# Teaching a nanobody to hold a tetratricopeptide repeat protein

The target was a tetratricopeptide repeat protein from Hallella, and the sequence below may cover just one of its domains. The binder was a nanobody, a single antibody domain that reads its target mainly through three loops, CDR1 to CDR3. Every structure, gain, loss and tie described here was computed; none was measured. Residues are numbered sequentially along each chain as shown.

Target: MTTSTNHGASASNAAHAYEPDLARSYNNLANLYRDTQRFTESEKMYKAALEIRKRLAEANPQAYEPVLADSYCNLAILYYDTQRFNESEDMYNAALAIRERLGIEQPR

Starting nanobody: EVKLVESGGGLVQPGGSLRLSCAASGSGARIFKMGWYRQTPGKQRDLVADIRVSGGTKYGDSVKGRFTISRDNTKNTVYLQMNSLKPEDTAVYYCYGLDFSGRTYWGQGTQVTVSS

In the starting model, all three loops touched the target. In CDR1, binder Arg30 formed a salt bridge with target Asp81 but also lay near the like-charged Arg34, while Phe32 packed against Glu89 and Tyr92. In CDR2, Arg52 paired with target Glu89, Ser54 hydrogen-bonded to the same residue, and Val53 packed among Tyr80, Phe85 and Glu89. In CDR3, Leu98 rested on target Pro107, and Phe100 packed against Ala76, Tyr80 and Tyr92. Framework residues Asn73 and Asn76 reached Phe85 and Tyr80.

## 1. Arg52Tyr and Val53Lys

It seems that the design with Arg52Tyr and Val53Lys, both in CDR2, binds the target far less strongly than the running best, here the starting nanobody, so neither substitution was kept. Arg52 had made a salt bridge with target Glu89; Tyr52 still packed there and hydrogen-bonded to Asn93, but carried no charge. Lys53 kept Tyr80 and Phe85 but lost Glu89, and the backbone hydrogen bond from Ser54 to Glu89 disappeared. Losing the charge pair probably hurt, though the two changes cannot be separated.

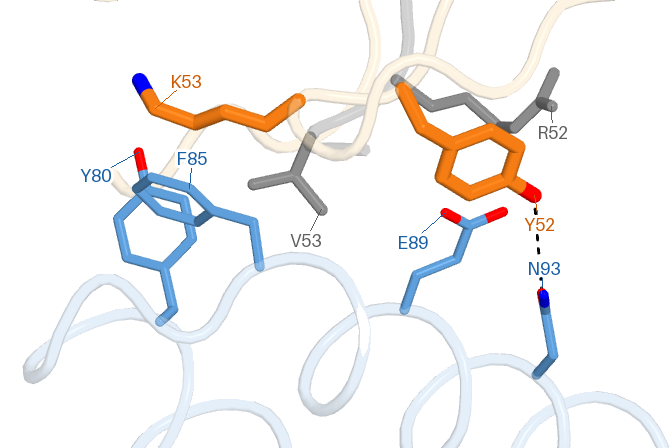
Close-up of Arg52Tyr and Val53Lys, with the old side chains in gray, the new ones in orange and target residues Tyr80, Phe85, Glu89 and Asn93 in blue. Throughout, dashed lines are the polar contacts of just the one model drawn; the description keeps to bonds found in a majority of the models.

## 2. Leu98Glu

Benchmarked against the running best, the design with Leu98Glu in CDR3 was predicted to rank higher for binding, and the substitution was carried forward. Leu98 had packed on target Pro107. Glu98 gave that up for a hydrogen bond to Tyr92, and the backbone of binder Gly102 gained one to the same tyrosine. A polar side chain probably suits this spot because it can satisfy the tyrosine's polar group.

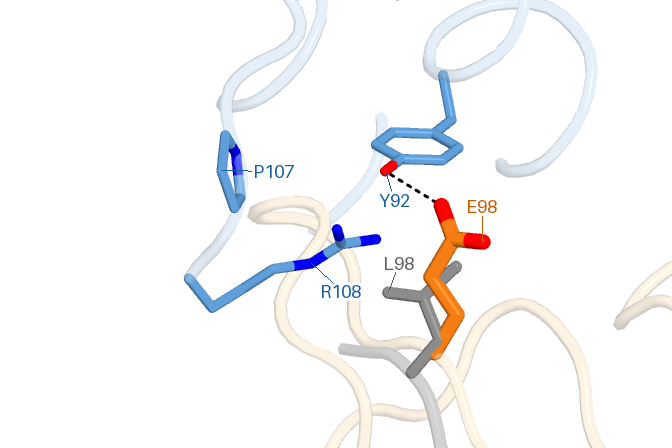
Close-up of Leu98Glu beside target residues Tyr92, Pro107 and Arg108.

## 3. Val53Glu and Glu98Ser

The design combining Val53Glu in CDR2 with Glu98Ser in CDR3 was expected to bind the target much less tightly than the running best, and it was set aside. Val53 had packed among target Tyr80, Phe85 and Glu89, while Glu98 had hydrogen-bonded to Tyr92. The model could not place the new complex reliably, so its contacts explain nothing. One plausible problem is that Glu53 brings a negative charge towards target Glu89.

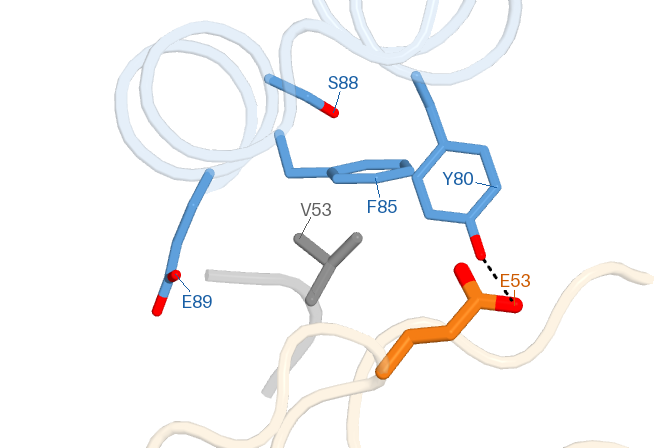
Close-up of Val53Glu, with target residues Tyr80, Phe85, Ser88 and Glu89.

## 4. Phe32Leu and Glu98Asp

The thing to know about Phe32Leu in CDR1 together with Glu98Asp in CDR3 is that the pair was predicted to weaken the interaction with the target severely; the running best stood. Leu32 still packed on target Tyr92 but no longer on Glu89. Asp98 kept the negative charge of Glu98 without any lasting contact, and the backbone hydrogen bonds from Asp99 and Gly102 to Tyr92 were lost. Aspartate's shorter side chain may simply not reach, but the leucine could equally share the blame.

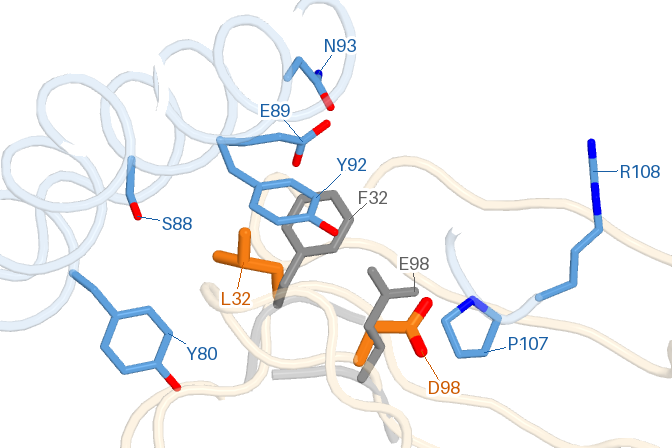
Close-up of Phe32Leu and Glu98Asp, with target residues Tyr80, Ser88, Glu89, Tyr92, Asn93, Pro107 and Arg108.

## 5. Phe32Ile and Glu98Tyr

The effect of Phe32Ile and Glu98Tyr on target engagement was predicted to be a reduction relative to the running best, which was retained. Ile32 held on to target Tyr92 and lost Glu89. Tyr98 packed on Pro107, much as the original leucine had, in place of Glu98's hydrogen bond to Tyr92. The backbone hydrogen bonds from Asp99 and Gly102 to that tyrosine also vanished. The smaller, non-aromatic Ile32 probably filled its site less well, though the model does not apportion the loss.

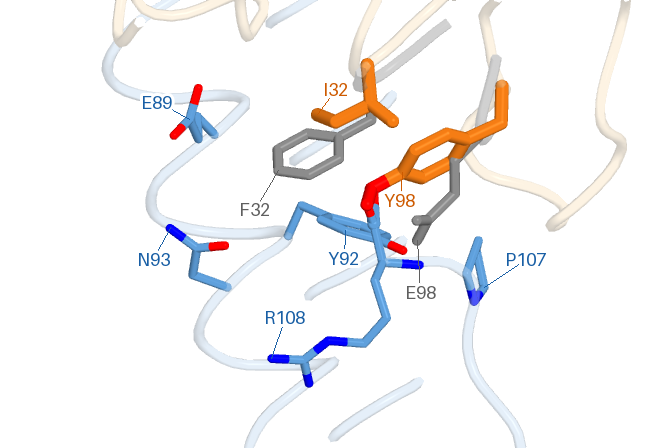
Close-up of Phe32Ile and Glu98Tyr, with target residues Glu89, Tyr92, Asn93, Pro107 and Arg108.

## 6. Arg30Trp and Phe100Leu

With Arg30Trp in CDR1 and Phe100Leu in CDR3, the complex was predicted to be far less stable, and both substitutions were dropped. Arg30 had packed on target Ile77 and Tyr80 and paired with Asp81; Phe100 had packed on Ala76, Tyr80 and Tyr92. No trustworthy arrangement emerged for the new complex, so the cause stays open. Tryptophan cannot replace arginine's charge, and leucine is smaller than phenylalanine.

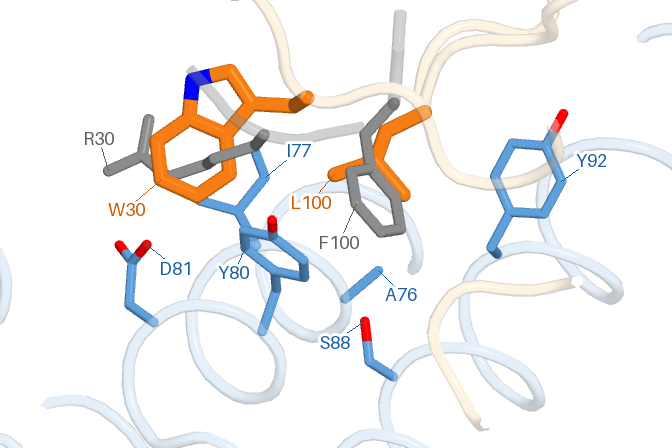
Close-up of Arg30Trp and Phe100Leu, with target residues Ala76, Ile77, Tyr80, Asp81, Ser88 and Tyr92.

## 7. Ser54Ala and Phe100Arg

It seems that the design with Ser54Ala in CDR2 and Phe100Arg in CDR3 binds the target far less strongly than the running best, which remained in place. Ala54 lost the side-chain hydrogen bond to target Glu89 but kept the backbone one and its packing. Arg100 packed on Cys73 and Ile77, abandoning Ala76, Tyr80 and Tyr92. Phe32 moved from Glu89 to Ala76, Tyr80 and Ser88. A charged side chain was probably a poor substitute for an aromatic one in this largely nonpolar area.

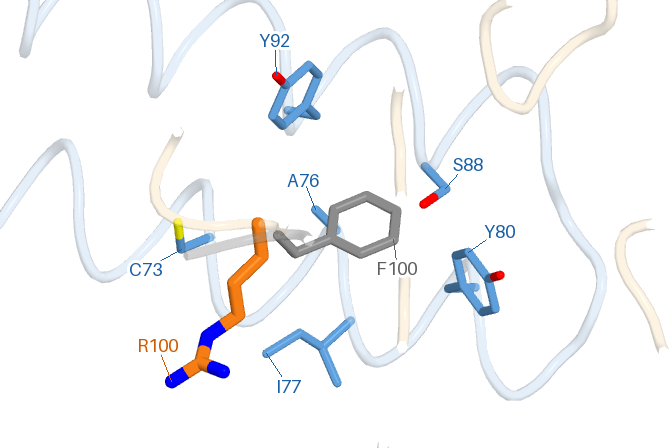
Close-up of Phe100Arg, with target residues Cys73, Ala76, Ile77, Tyr80, Ser88 and Tyr92.

## 8. Ser101Asn and Thr104Val

Benchmarked against the running best, the design with Ser101Asn and Thr104Val, both in CDR3, was predicted to rank about equally for binding, so the running best was left unchanged. Ser101 had only grazed target Tyr92 and Arg99; Asn101 grazed Tyr92, Gln106 and Pro107. At position 104, a slight touch on Arg108 became one on Pro107. With such faint contacts before and after, a small effect is unsurprising.

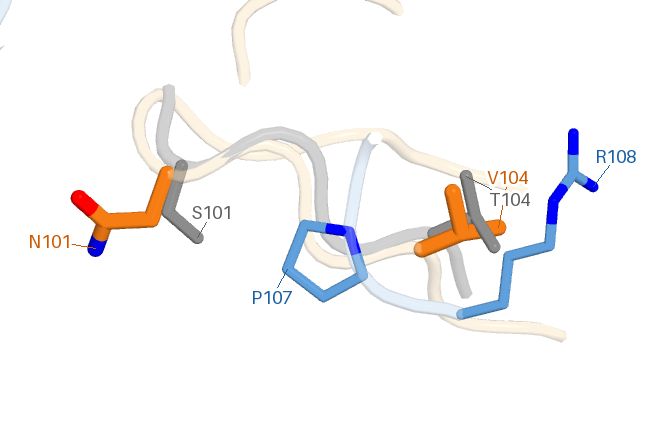
Close-up of Ser101Asn and Thr104Val, with target residues Pro107 and Arg108.

## 9. Phe32Val

The design with Phe32Val alone was expected to bind the target less tightly than the running best, and Phe32 was kept. Val32 still packed on target Tyr92 but lost Glu89, and the backbone hydrogen bonds from Asp99 and Gly102 to Tyr92 went too. With no other substitution present, the predicted loss belongs to this position. Valine is probably too small to do the work of the aromatic ring.

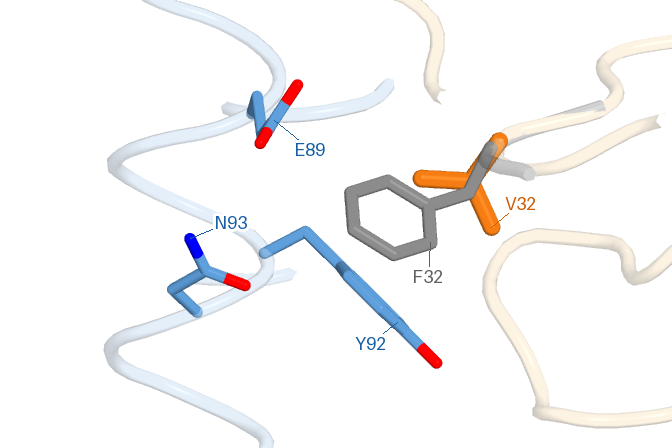
Close-up of Phe32Val, with target residues Glu89, Tyr92 and Asn93.

## 10. Arg30Gly, Ile31Phe, Tyr96Leu and Ser101Lys

The thing to know about Arg30Gly and Ile31Phe in CDR1, combined with Tyr96Leu and Ser101Lys in CDR3, is that together they were predicted to strengthen the interaction with the target. All four were carried forward. Gly30 surrendered the salt bridge to target Asp81 and the packing on Ile77 and Tyr80, while Lys101 took up packing on Ile77. Framework Asn73 gained packing and a backbone hydrogen bond to Tyr80. Phe31 only skimmed Tyr80, as Ile31 had, and position 96 touched nothing steadily. The contacts do not show which substitution mattered most.

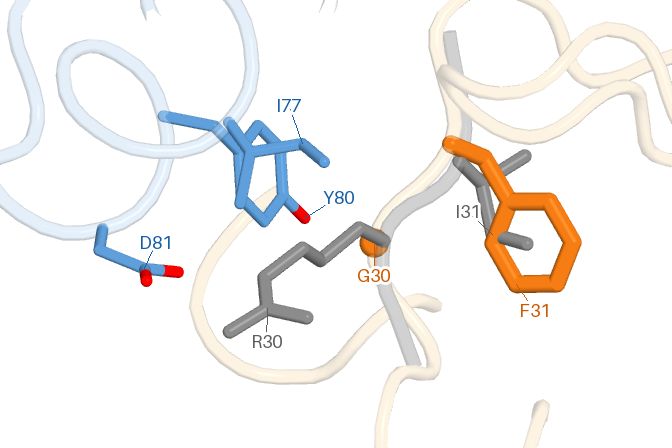
Close-up of Arg30Gly and Ile31Phe, with target residues Ile77, Tyr80 and Asp81.

## 11. Val53Ile, Asp99Phe, Phe100Gln and Thr104Ser

The effect of Val53Ile, Asp99Phe, Phe100Gln and Thr104Ser on target engagement was predicted to be a reduction relative to the running best, which stayed as it was. Ile53 kept valine's contacts and added target Tyr92. Phe99 packed on Ile77 and Tyr92, replacing a backbone hydrogen bond, but Gln100 exchanged phenylalanine's broad packing for Arg99 alone. Ser104 made no steady contact. The whole binder shifted, bringing Arg52 near the like-charged Arg108. Swapping an aromatic side chain for a polar one at 100 is a likely contributor, not a proven one.

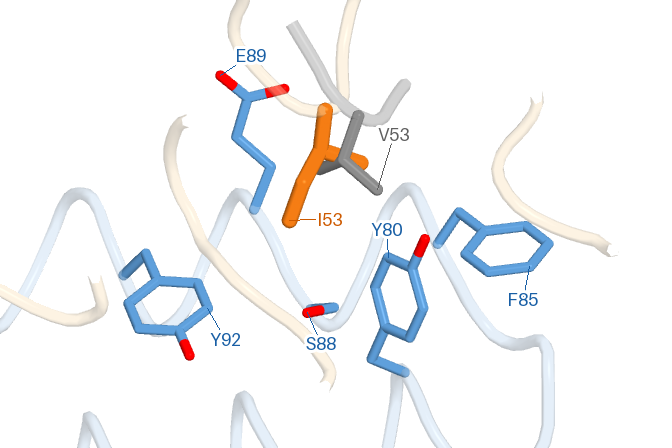
Close-up of Val53Ile, with target residues Tyr80, Phe85, Ser88, Glu89 and Tyr92.

## 12. Arg52Asn and Gly102Ala

With Arg52Asn in CDR2 and Gly102Ala in CDR3, the complex was predicted to be far less stable, and neither substitution was adopted. Asn52 still packed on target Glu89 but lost the salt bridge. Ala102 preserved the backbone hydrogen bond to Tyr92. The missing positive charge opposite Glu89 is the likelier reason, although the alanine was never tested alone.

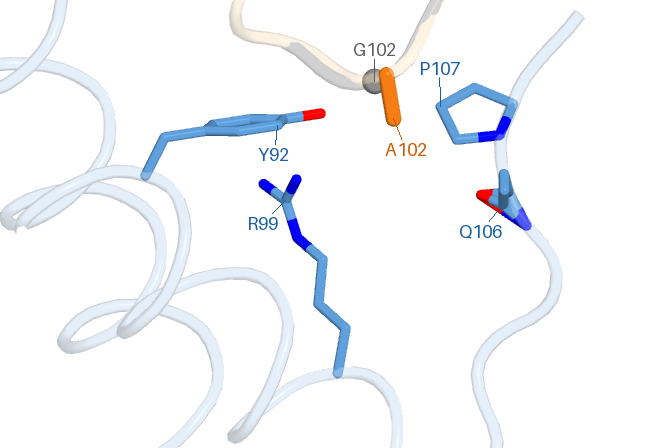
Close-up of Gly102Ala, with target residues Tyr92, Arg99, Gln106 and Pro107.

## 13. Phe32Leu and Gly102Arg

It seems that the design with Phe32Leu and Gly102Arg binds the target far less strongly than the running best, so both original residues remained. Phe32 had packed on target Glu89 and Tyr92, and Gly102 had offered Tyr92 a backbone hydrogen bond. The predicted complex was too uncertain to show what replaced them. Arginine is much bulkier than glycine, which may have made position 102 hard to accommodate.

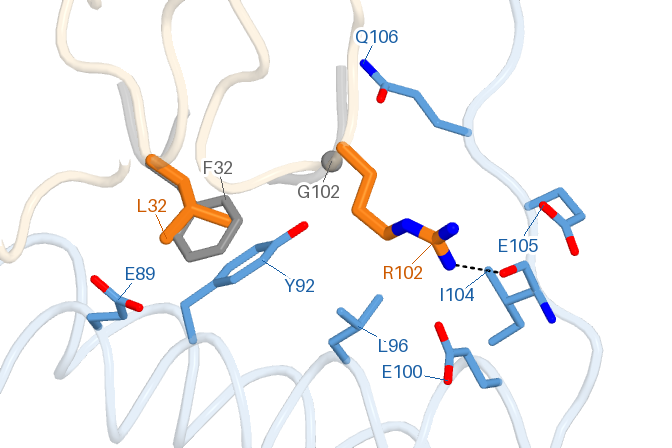
Close-up of Phe32Leu and Gly102Arg, with target residues Glu89, Tyr92, Leu96, Glu100, Ile104, Glu105 and Gln106.

## 14. Phe32Pro, Arg52Ser, Arg103Trp and Tyr105His

Benchmarked against the running best, the design with Phe32Pro, Arg52Ser, Arg103Trp and Tyr105His was predicted to rank lower for binding, and none of the four was kept. Pro32 retained target Tyr92 but not Glu89. Ser52 replaced the salt bridge to Glu89 with a hydrogen bond. Trp103 gained packing on Pro107, while position 105 had no steady contact either way. The new packing evidently did not make up for the losses, among which the missing aromatic ring and charge are reasonable suspects.

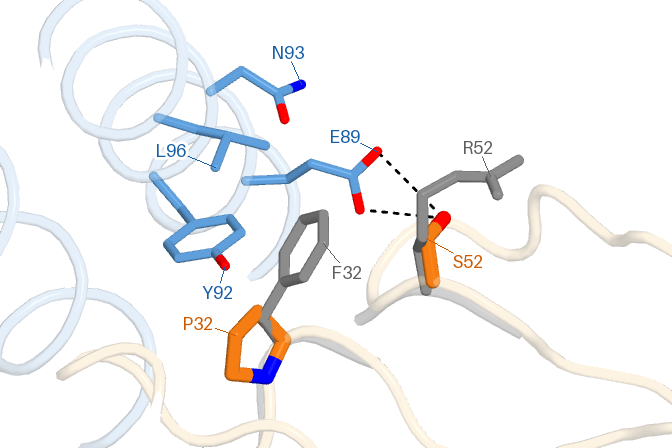
Close-up of Phe32Pro and Arg52Ser, with target residues Glu89, Tyr92, Asn93 and Leu96.

## 15. Gly30Arg and Gly102Asn

The design with Gly30Arg in CDR1 and Gly102Asn in CDR3 was expected to bind the target about as well as the running best, which was retained. Arg30 restored the salt bridge to target Asp81 and the packing on Ile77 and Tyr80, but also the proximity to Arg34. Asn102 kept the backbone hydrogen bond to Tyr92 and added packing on Pro107, while Asn73 lost its packing on Tyr80. Attraction and repulsion at position 30 may roughly cancel.

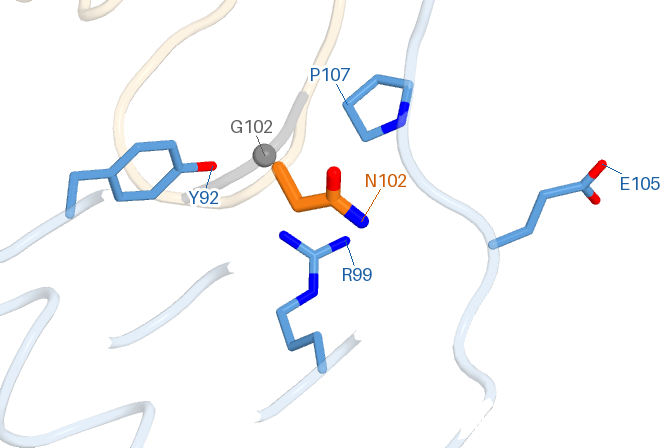
Close-up of Gly102Asn, with target residues Tyr92, Arg99, Glu105 and Pro107.

## 16. Phe32Met, Arg52Met, Val53Leu and Ser54Asn

The thing to know about Phe32Met, Arg52Met, Val53Leu and Ser54Asn is that together they were predicted to weaken the interaction with the target severely; all four were discarded. Met32 lost target Glu89, Met52 lost steady contact altogether, and Leu53 kept only Tyr80. Asn54 still hydrogen-bonded to Glu89 through its side chain, without the backbone bond. Uncharged Met52 could not pair with Glu89, a probable part of a loss spread over several positions.

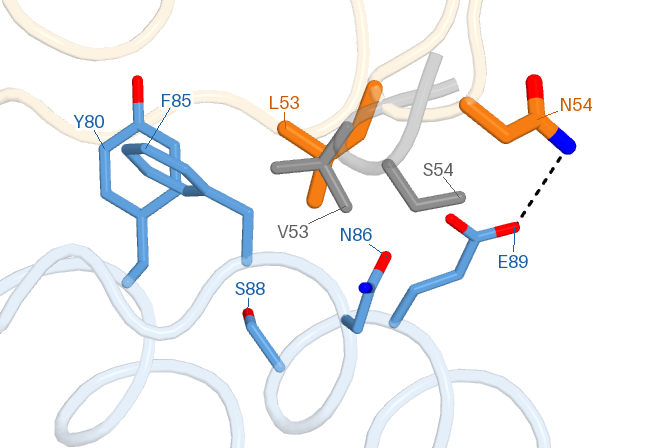
Close-up of Val53Leu and Ser54Asn, with target residues Tyr80, Phe85, Asn86, Ser88 and Glu89.

## 17. Phe31Trp and Thr104Trp

The effect of Phe31Trp in CDR1 and Thr104Trp in CDR3 on target engagement was predicted to be an improvement relative to the running best, and both were carried forward. Trp31 still only brushed target Tyr80, but Trp104 turned a slight touch on Arg108 into real packing. Binder Ala29 also gained Ile77, and Phe100 gained Ser88. Tryptophan's large aromatic surface probably suits the arginine, though the two substitutions were not tested apart.

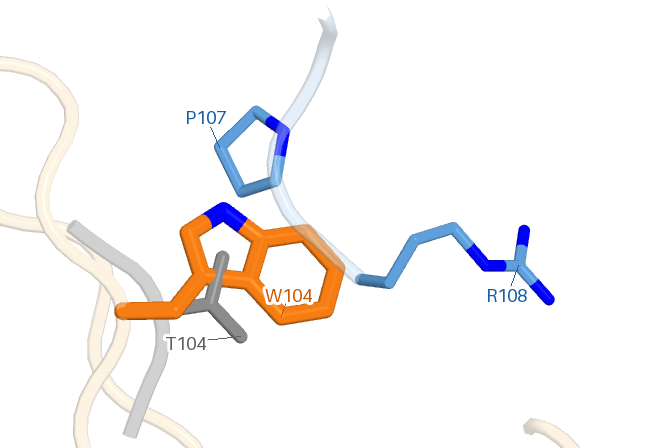
Close-up of Thr104Trp, with target residues Pro107 and Arg108.

## The final design and what this target wants

The overall best was the design from trial 17, predicted to bind far better than the starting nanobody. It carries Arg30Gly, Ile31Trp, Tyr96Leu, Leu98Glu, Ser101Lys and Thr104Trp.

Final nanobody: EVKLVESGGGLVQPGGSLRLSCAASGSGAGWFKMGWYRQTPGKQRDLVADIRVSGGTKYGDSVKGRFTISRDNTKNTVYLQMNSLKPEDTAVYYCLGEDFKGRWYWGQGTQVTVSS

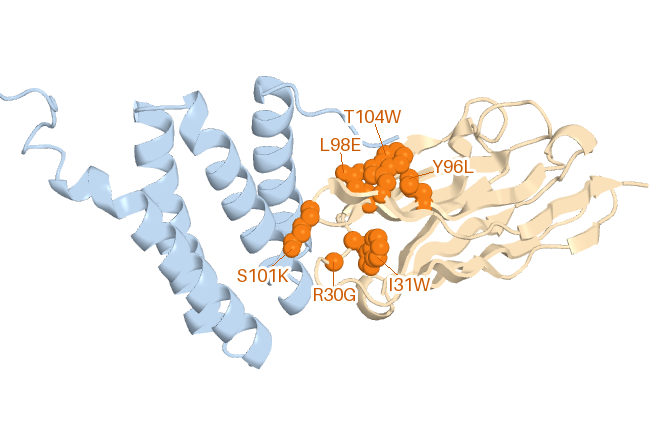
The whole final complex, with the target in pale blue, the binder in pale orange and the side chains that differ from the start as orange spheres.

The predictions favor an aromatic residue at binder position 32, against target Glu89 and Tyr92. Leucine, isoleucine, valine, proline and methionine all accompanied losses, and valine did so alone. Position 100 also appears to want phenylalanine, among Ala76, Ile77, Tyr80 and Tyr92; leucine, arginine and glutamine fared worse, always in combinations.

In CDR2, the predictions favor keeping Arg52, Val53 and Ser54 around target Glu89. Every design that replaced Arg52 with an uncharged residue was predicted to be worse, though never in isolation. The final model shows Arg52 packing on Glu89 without a clear salt bridge, so the charge argument remains tentative. Val53 calls for a compact nonpolar side chain, and a negative charge there looks risky. Ser54 can hydrogen-bond through both side chain and backbone.

In CDR3, Glu98 has the clearest support, since it improved the prediction alone by engaging Tyr92; serine, aspartate and tyrosine all appeared in weaker designs. Lys101 and Trp104 belong to favored combinations, reaching Ile77 and Arg108, but their separate contributions are unknown. Gly102 supplies a backbone hydrogen bond to Tyr92; asparagine seemed tolerable there, while arginine is best avoided. Position 30 accepted glycine or arginine, so its salt bridge to Asp81 seems dispensable.